Substitutions in a minibinder against a cupin domain-containing protein

The target was a cupin domain-containing protein from Gemmatimonadota.

Target sequence: MNVIDLLDTARAIPSRGGDRPATAIAIDTPDVRVVLFRLAPGQQVPPHTSPSTVVLNVLAGQGWVVGAEGERSCRAGEVIAYAPEERHGMHAGDRELIIAATIAPRPGRVAEVAA

Starting binder sequence: NEDEERTLKVRFDLPTKRKLKKLIEQIIEIGKKYPNVKIIVDQLFGPFYDVTIIFKKKYEKEGKAVFAVLEEIKAQ

Predicted complex (target, then binder):
């Protein structure tokens, strides 16, 4: 059993400059990964696709996620699920946005160079 | 213990497939130069990738050299 306080963990991630959020891995198993995103105002994870199911849990604040016709507003307490190959992404507006992303199956290894 | 496994990690923001391909090509060349170091590229989420550097303690000098090269590439 592994217990993580997601909000405390997200708020402890060192701040990151630029337009990309501060991130940390909260859970990483062979079958599933949970990644925390702390988006300062204006930061984003640009629209992209994955072969995995992606579930976004909005933990704090408000912002925007990829929707059917562009972007959809989101707020703390909402869960957004994306099917395999469905475009997804997130951005903070003028307020901080904290999201936990669950990815299943876990993203695959992209490359390995052996020793 | 000189056989103890050590790891270092470098996170990359690679917004395009072209940048990912270029990093993988660079990592392949690094692996040829440092055969006692294992290098793994995992996608974290979206454009974010973790490069994990794995080596036995007796090869710590090589492991740190790979880390320094990857940090230099990241800074570009």
């Amino acid at each position: 059993m592994n217990v993580i306080d997601l909000l405390d963990t997200a708020r402890a991630i060192p701040s990151r400059g630029g337009d990309r959020p501060a991130t940390a891995i909260a859970i990483d198993t062979p079958d599933v990964r949970v990644v925390l995103f702390r988006l300062a105002p204006g930061q984003q994870v640009p629209p992209h696709t994955s072969p995995s199911t992606v579930v976004l849990n909005v933990l704090a604040g408000q912002g925007w996620v990829v929707g059917a016709e562009g972007e959809r507003s989101c707020r703390a307490g909402e869960v957004i699920a994306y099917a395999p190959e469905e475009r997804h992404g997130m951005h903070a507006g003028d307020r901080e946005l904290i999201i936990a992303a669950t990815i299943a199956p876990r993203p695959g290894r992209v490359a390995e160079v052996a020793a | 213990n000189e056989d103890e496994e050590r790891t270092l990690k470098v996170r990359f923001d690679l917004p395009t497939k072209r940048k990912l391909k270029k990093l993988i090509e660079q990592i392949i060349e690094i692996g040829k130069k440092y055969p006692n170091v294992k290098i793994i590229v995992d996608q974290l989420f979206g454009p974010f990738y973790d490069v994990t550097i794995i080596f036995k303690k007796k090869y710590e000098k090589e492991g740190k050299a790979v880390f320094a090269v990857l940090e230099e590439i990241k800074a570009q």

All structures and binding effects described here were computed rather than measured.

The first candidate, p.Asp3Asn, left the predicted stability of the complex essentially unchanged. Binder position 3 lay in a loop, where neither aspartate nor asparagine kept a lasting contact with the target, so its charge probably mattered little. The starting design remained the incumbent, the best design so far and the basis for the next candidate.

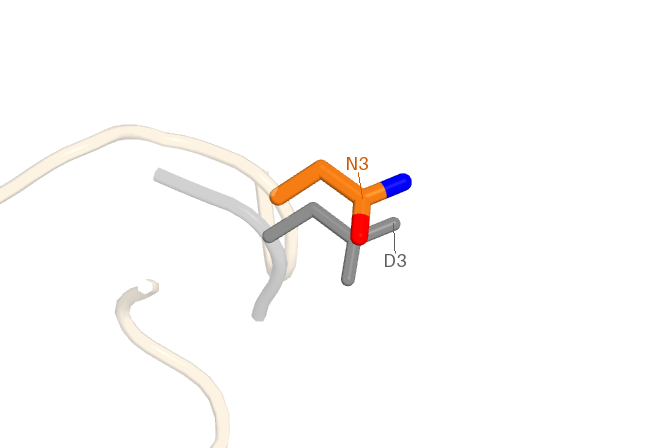
The binder's p.Asp3Asn is shown with the old side chain gray and the new one orange; target residues, otherwise blue, are too distant to appear. In every panel, a dashed line is a polar contact in that particular model; a bond that most other predictions lack is treated as absent in the text.

When p.Ile39Gln and p.Val41Glu were introduced together, the modelled complex was far weaker. Both positions lay in the binder's second strand, where Ile39 had formed a backbone hydrogen bond with target Val113, and Val41 had both paired with and rested against target Val110 and Ala111. The candidate could not be placed reliably on the target. Polar side chains probably suited this nonpolar stretch poorly, although neither substitution could be blamed separately.

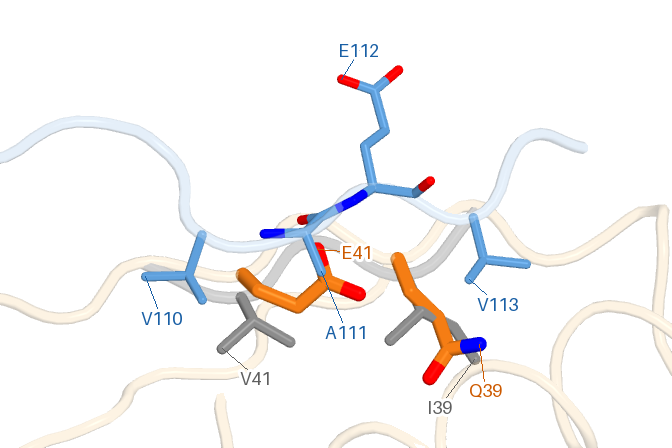
The p.Ile39Gln and p.Val41Glu candidate is laid onto the incumbent's pose beside target Val110, Ala111, Glu112 and Val113.

As a result of p.Gln43Glu, predicted affinity was gained. The glutamate, also in the second strand, kept the hydrogen bond from its backbone to target Arg33, and added contact with target Pro107 and backbone pairing with Gly108. Elsewhere, binder Pro47 came against target His48, while binder Asp42 lost a salt bridge to target Arg106. The benefit plausibly came from longer backbone pairing, since the new charge formed no salt bridge. This candidate became the incumbent.

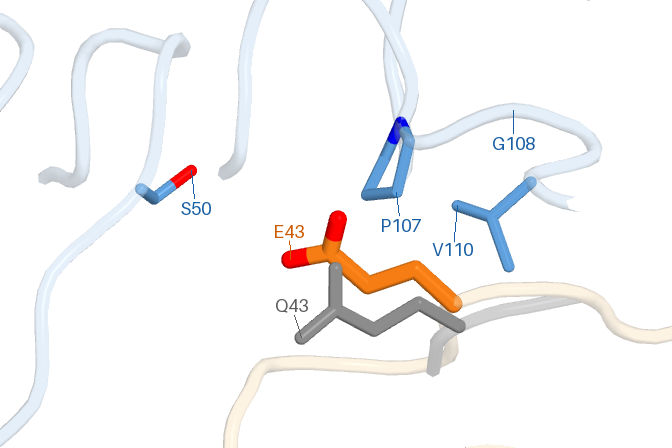
The binder's p.Gln43Glu is shown with target Ser50, Pro107, Gly108 and Val110.

Versus the incumbent, p.Asp13Glu was predicted to bind about equally well. In the binder's first strand, either acid lay against target Arg20 and formed a salt bridge with it. The flexible arginine presumably accommodated the extra methylene group, and Asp13 was retained.

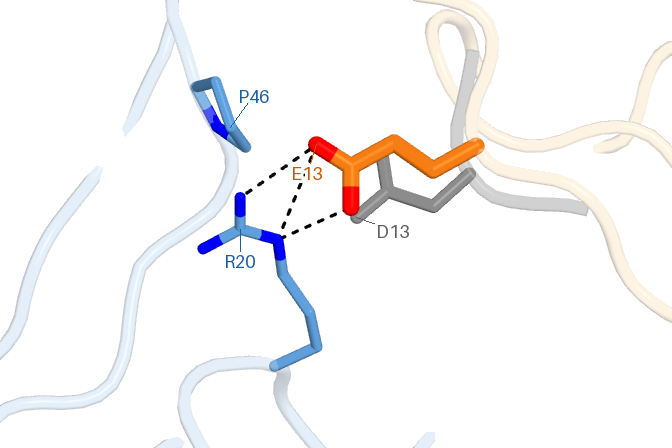
The binder's p.Asp13Glu is shown near target Arg20 and Pro46.

The combination of p.Asp13Asn and p.Pro15Lys greatly destabilized the modelled complex, and no dependable binding arrangement emerged. Asparagine removed the charge that had paired with target Arg20. Lysine replaced a loop proline that had only grazed target His48, loosening the backbone and adding a positive charge. Either change might have been responsible, and both were discarded.

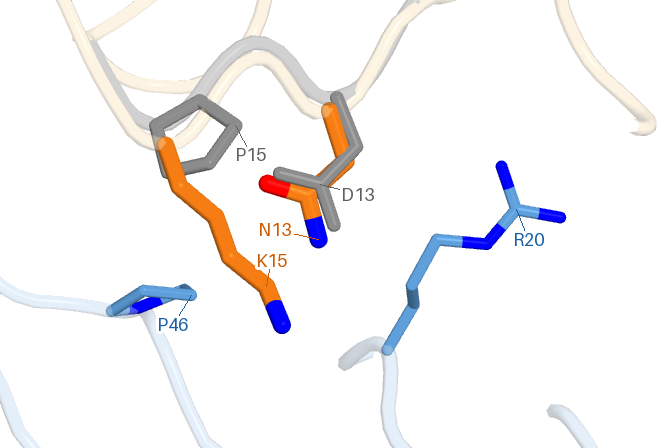
The binder's p.Asp13Asn and p.Pro15Lys are shown with target Arg20 and Pro46.

When p.Lys38Met was introduced, the predicted complex was weaker. Lys38, in the binder's second strand, had lain against target Glu112 and formed a salt bridge with it, whereas methionine only brushed the target from Glu112 to Ala115. Methionine offered a similar shape without the charge, which suggested that the ion pair mattered. Lys38 stayed.

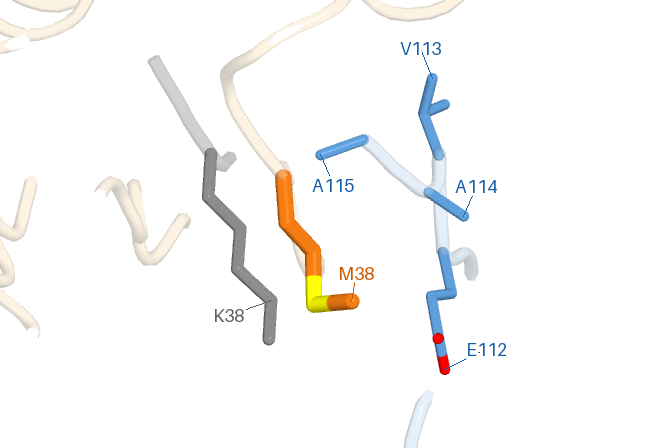
The binder's p.Lys38Met is shown alongside target Glu112, Val113, Ala114 and Ala115.

As a result of p.Gly46His, predicted affinity fell. The binder's loop glycine had hydrogen-bonded through its backbone to target His48, and histidine leaned against that residue instead. Binder Pro47 also lost contact with target His48, and binder Phe48 shifted from target Val45 to Thr23. The larger residue appeared to disturb the loop more than its new contacts could repay, and Gly46 was kept.

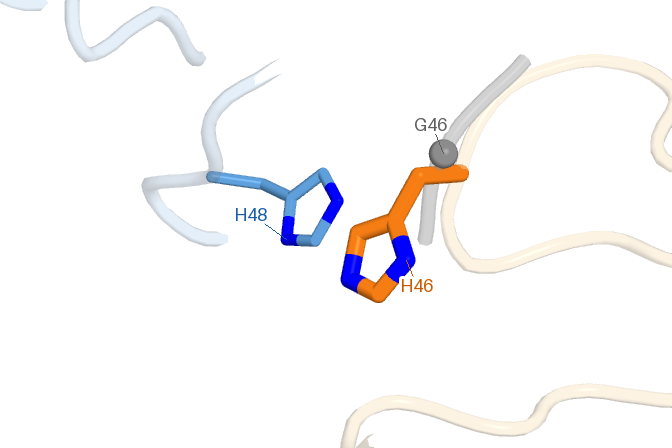
The binder's p.Gly46His is shown next to target His48.

Compared with the incumbent, p.Phe45Tyr was expected to bind about as well. Phe45, in the binder's second strand, had occupied a largely nonpolar pocket formed by target Phe37, Val45, His48, Val54, His88, Met90, Ala101 and Ile103. Tyrosine instead hydrogen-bonded to target Thr23 and touched Thr23, Val35 and Phe37, while binder Phe48 lost contact with Phe37. The new polar bond seemed to offset the reduced packing, and the incumbent stood.

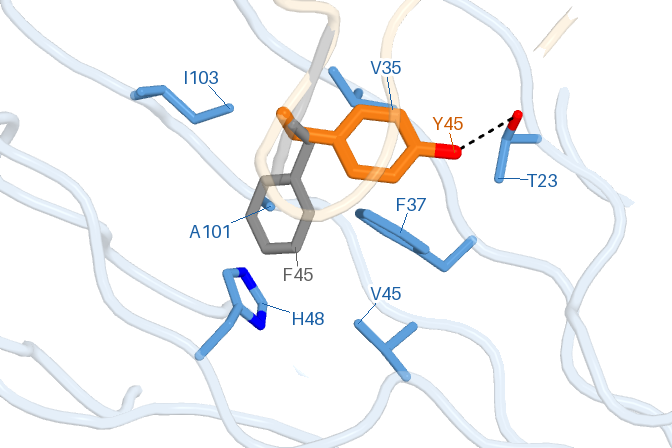
The binder's p.Phe45Tyr is shown among target Thr23, Val35, Phe37, Val45, His48, Ala101 and Ile103.

The computed outcome of p.Ile40Phe with p.Pro47His was a much less stable complex, with no trustworthy placement of the binder. Ile40, in its second strand, had rested against target Arg109 and Glu112, and its loop residue Pro47 against target Val45 and His48. An aromatic ring might have crowded either site, but the two effects could not be separated. Neither substitution was carried forward.

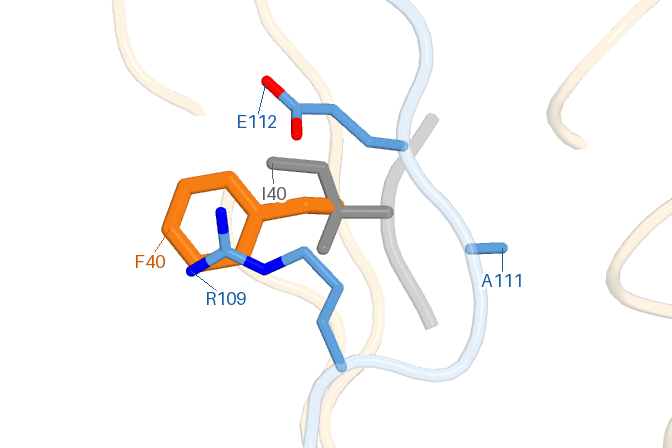
Of the pair, p.Ile40Phe is shown with target Arg109, Ala111 and Glu112.

When p.Arg11Gln and p.Glu43Phe were introduced, the predicted complex was far weaker and its geometry uncertain. Arg11, in the binder's first strand, had hydrogen-bonded to target Thr23, while binder Glu43 had engaged target Arg33, Pro107 and Gly108. The shorter glutamine may have fallen out of reach, or the bulky phenylalanine may have disrupted the backbone pairing. The pair was dropped.

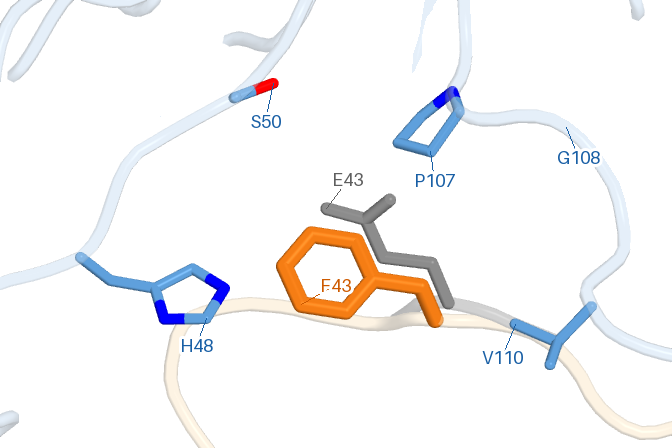
Of the pair, p.Glu43Phe is shown with target His48, Ser50, Pro107, Gly108 and Val110.

As a result of p.Ile40Leu and p.Phe45Tyr together, computed affinity rose. Binder Leu40 touched target Arg109 and Glu112 as isoleucine had, and binder Tyr45 again exchanged pocket contacts for a hydrogen bond to target Thr23. Nearby, binder Asp42 settled against target Arg109 and bonded to its backbone. Because the tyrosine alone had been neutral, the gain probably depended on leucine, by itself or together with tyrosine; its different branching may have let the strand seat better. Both substitutions entered the incumbent.

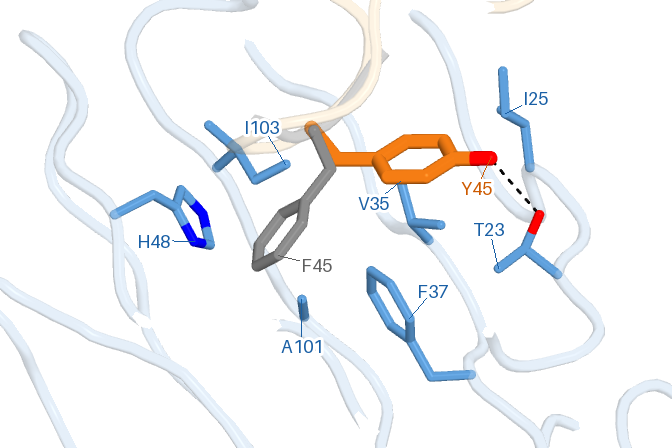
Of the pair, p.Phe45Tyr is shown with target Thr23, Ile25, Val35, Phe37, His48, Ala101 and Ile103.

Versus this incumbent, the candidate carrying p.Leu20His and p.Gly31Arg was predicted to bind far worse, and it found no convincing position on the target. Both sites lay in the binder's first helix, with Leu20 only skimming target Val110 and Gly31 only skimming target Val113. Such marginal contacts did not explain the loss, although damage to the binder's own fold was one possibility. The incumbent was unchanged.

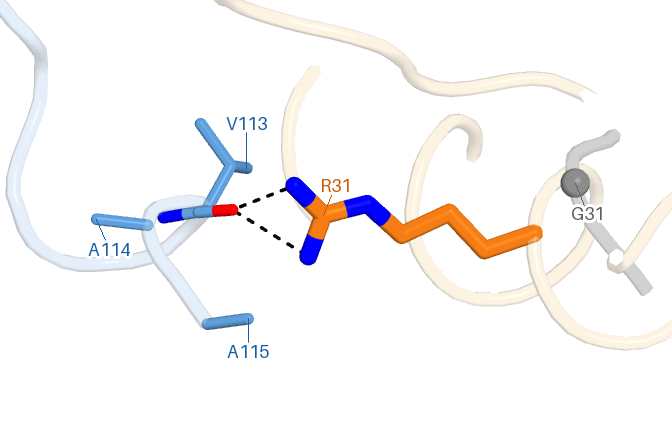
Of the pair, p.Gly31Arg is shown near target Val113, Ala114 and Ala115.

The substitution p.Leu44Tyr stabilized the modelled complex. In the incumbent, the only steady contact of this second-strand leucine had been a hydrogen bond from its backbone to target Arg33. Tyrosine preserved that bond, lay across target Thr23, Ile25 and Val35, and hydrogen-bonded to Thr23. A ring tipped with a hydroxyl seemed well matched to a nonpolar patch with a polar edge. Although binder Asp42 lost its bond to the backbone of target Arg109, this candidate became the incumbent.

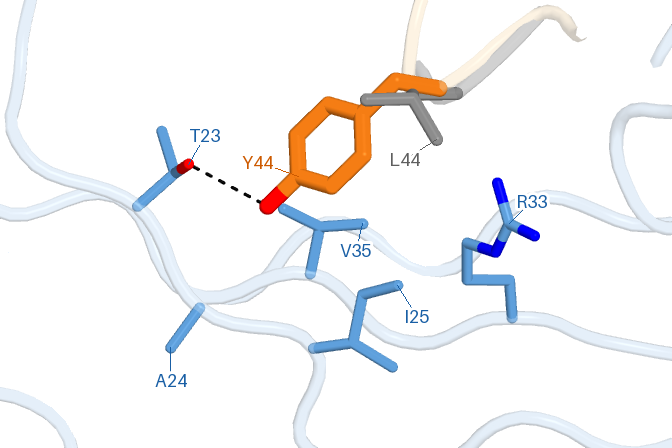
The binder's p.Leu44Tyr is shown with target Thr23, Ala24, Ile25, Arg33 and Val35.

When p.Tyr44Lys was introduced, the predicted complex was much weaker. The backbone bond to target Arg33 survived, but the ring's contacts disappeared and a positive charge now sat close to that arginine. Binder Tyr45 took up the hydrogen bond to target Thr23, while binder Arg11 lost its own. Lost packing and charge repulsion probably both contributed, and Tyr44 was retained.

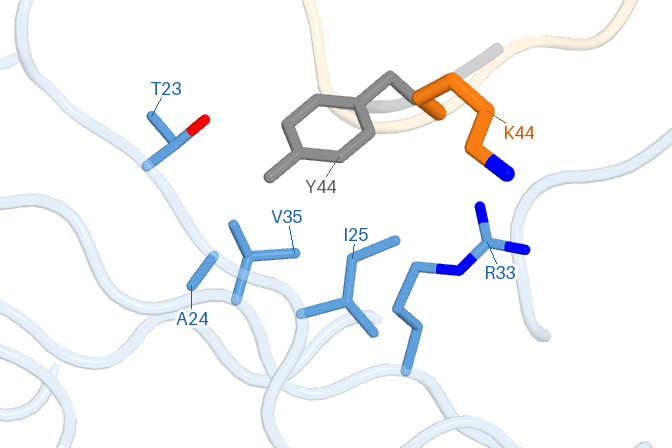
The binder's p.Tyr44Lys is shown with target Thr23, Ala24, Ile25, Arg33 and Val35.

As a result of p.Pro47Ile and p.Phe48Gln, predicted affinity was gained. Where the binder's loop proline had touched only target His48, isoleucine also reached target Arg20, Val45 and Pro46. Phe48, in the binder's third strand, had covered target Arg20 and Val45, whereas glutamine made no persistent contact. Elsewhere, binder Lys17 gained a hydrogen bond to target Thr49, binder Arg11 lost its bond to target Thr23, and binder Tyr45 drew away from target Val54 and Ala101. Isoleucine appeared to take over the phenylalanine's role, but neither substitution was tested alone. Both passed into the incumbent.

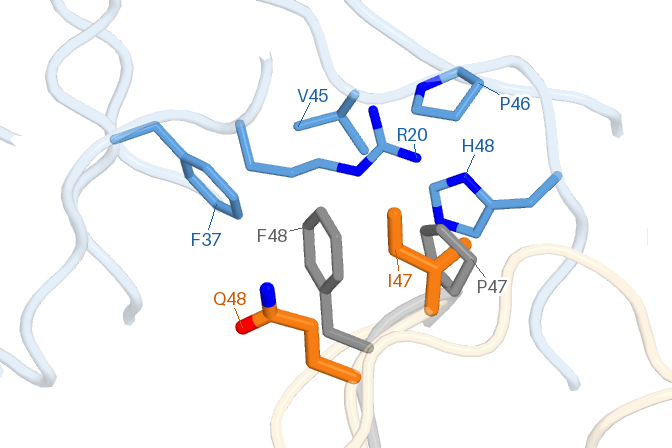
The binder's p.Pro47Ile and p.Phe48Gln are shown with target Arg20, Phe37, Val45, Pro46 and His48.

Against that incumbent, p.Leu40Val with p.Gly46Leu was expected to bind far worse, and the complex could not be modelled with confidence. Binder Leu40 had lain against target Arg109 and Glu112, while binder Gly46 had made only glancing contact with target His48. Valine shortened the reach at position 40, and leucine may have strained the loop at 46, as histidine had seemed to do. The share of each was unknown, and neither was kept.

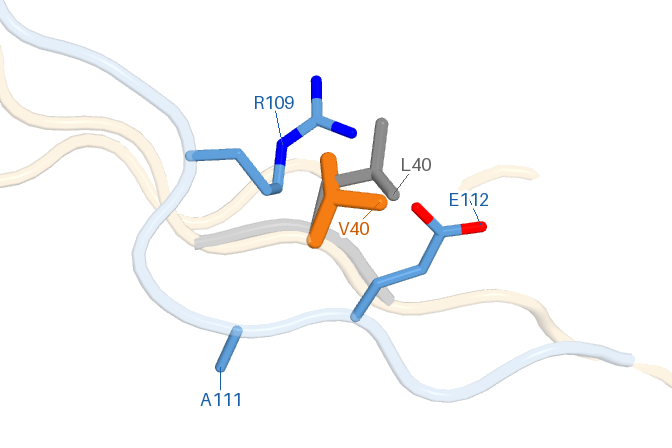
Of the pair, p.Leu40Val is shown laid onto the incumbent's pose beside target Arg109, Ala111 and Glu112.

The best design overall therefore carried p.Ile40Leu, p.Gln43Glu, p.Leu44Tyr, p.Phe45Tyr, p.Pro47Ile and p.Phe48Gln. It was predicted to bind far better than the starting design, and its interface was modelled with confidence.

Final binder sequence: NEDEERTLKVRFDLPTKRKLKKLIEQIIEIGKKYPNVKILVDEYYGIQYDVTIIFKKKYEKEGKAVFAVLEEIKAQ

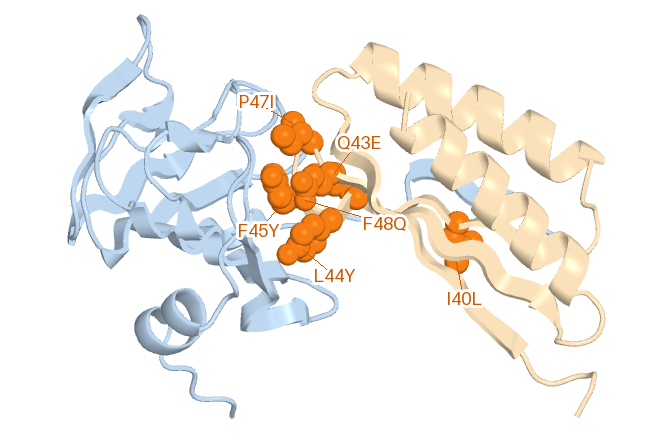
The whole final complex is shown with the target pale blue, the binder pale orange and the side chains that differ from the start as orange spheres.

Taken together, the predictions favored a binder whose second strand paired with the target between Gly108 and Val113, through the backbones of binder Ile39, Val41 and Glu43. Along that strand they favored nonpolar side chains at 39 and 41, glutamate at 43, and leucine at 40, at least alongside Tyr45. Complementary charges surrounded this pairing: binder Lys38 met target Glu112, binder Asp42 met target Arg109, binder Lys17 met target Glu85, and either acid at binder position 13 met target Arg20. Of these charges, only that of Lys38 was removed in isolation.

Toward the end of the strand and in the following loop, the predictions favored tyrosine at 44 over target Thr23, Ile25 and Val35, and accepted either phenylalanine or tyrosine at 45 against target Phe37. They preferred glycine at 46, and isoleucine at 47, accompanied by Gln48, against target Arg20, Val45, Pro46 and His48. They disfavored lysine at 44 beside target Arg33, loss of the charge at 38, and bulk at 46. On the less direct evidence of paired substitutions, they also disfavored polar residues at 39 and 41, a neutral residue at 13, aromatic rings at 40, 43 or 47, and large polar residues at 20 and 31 in the binder's first helix.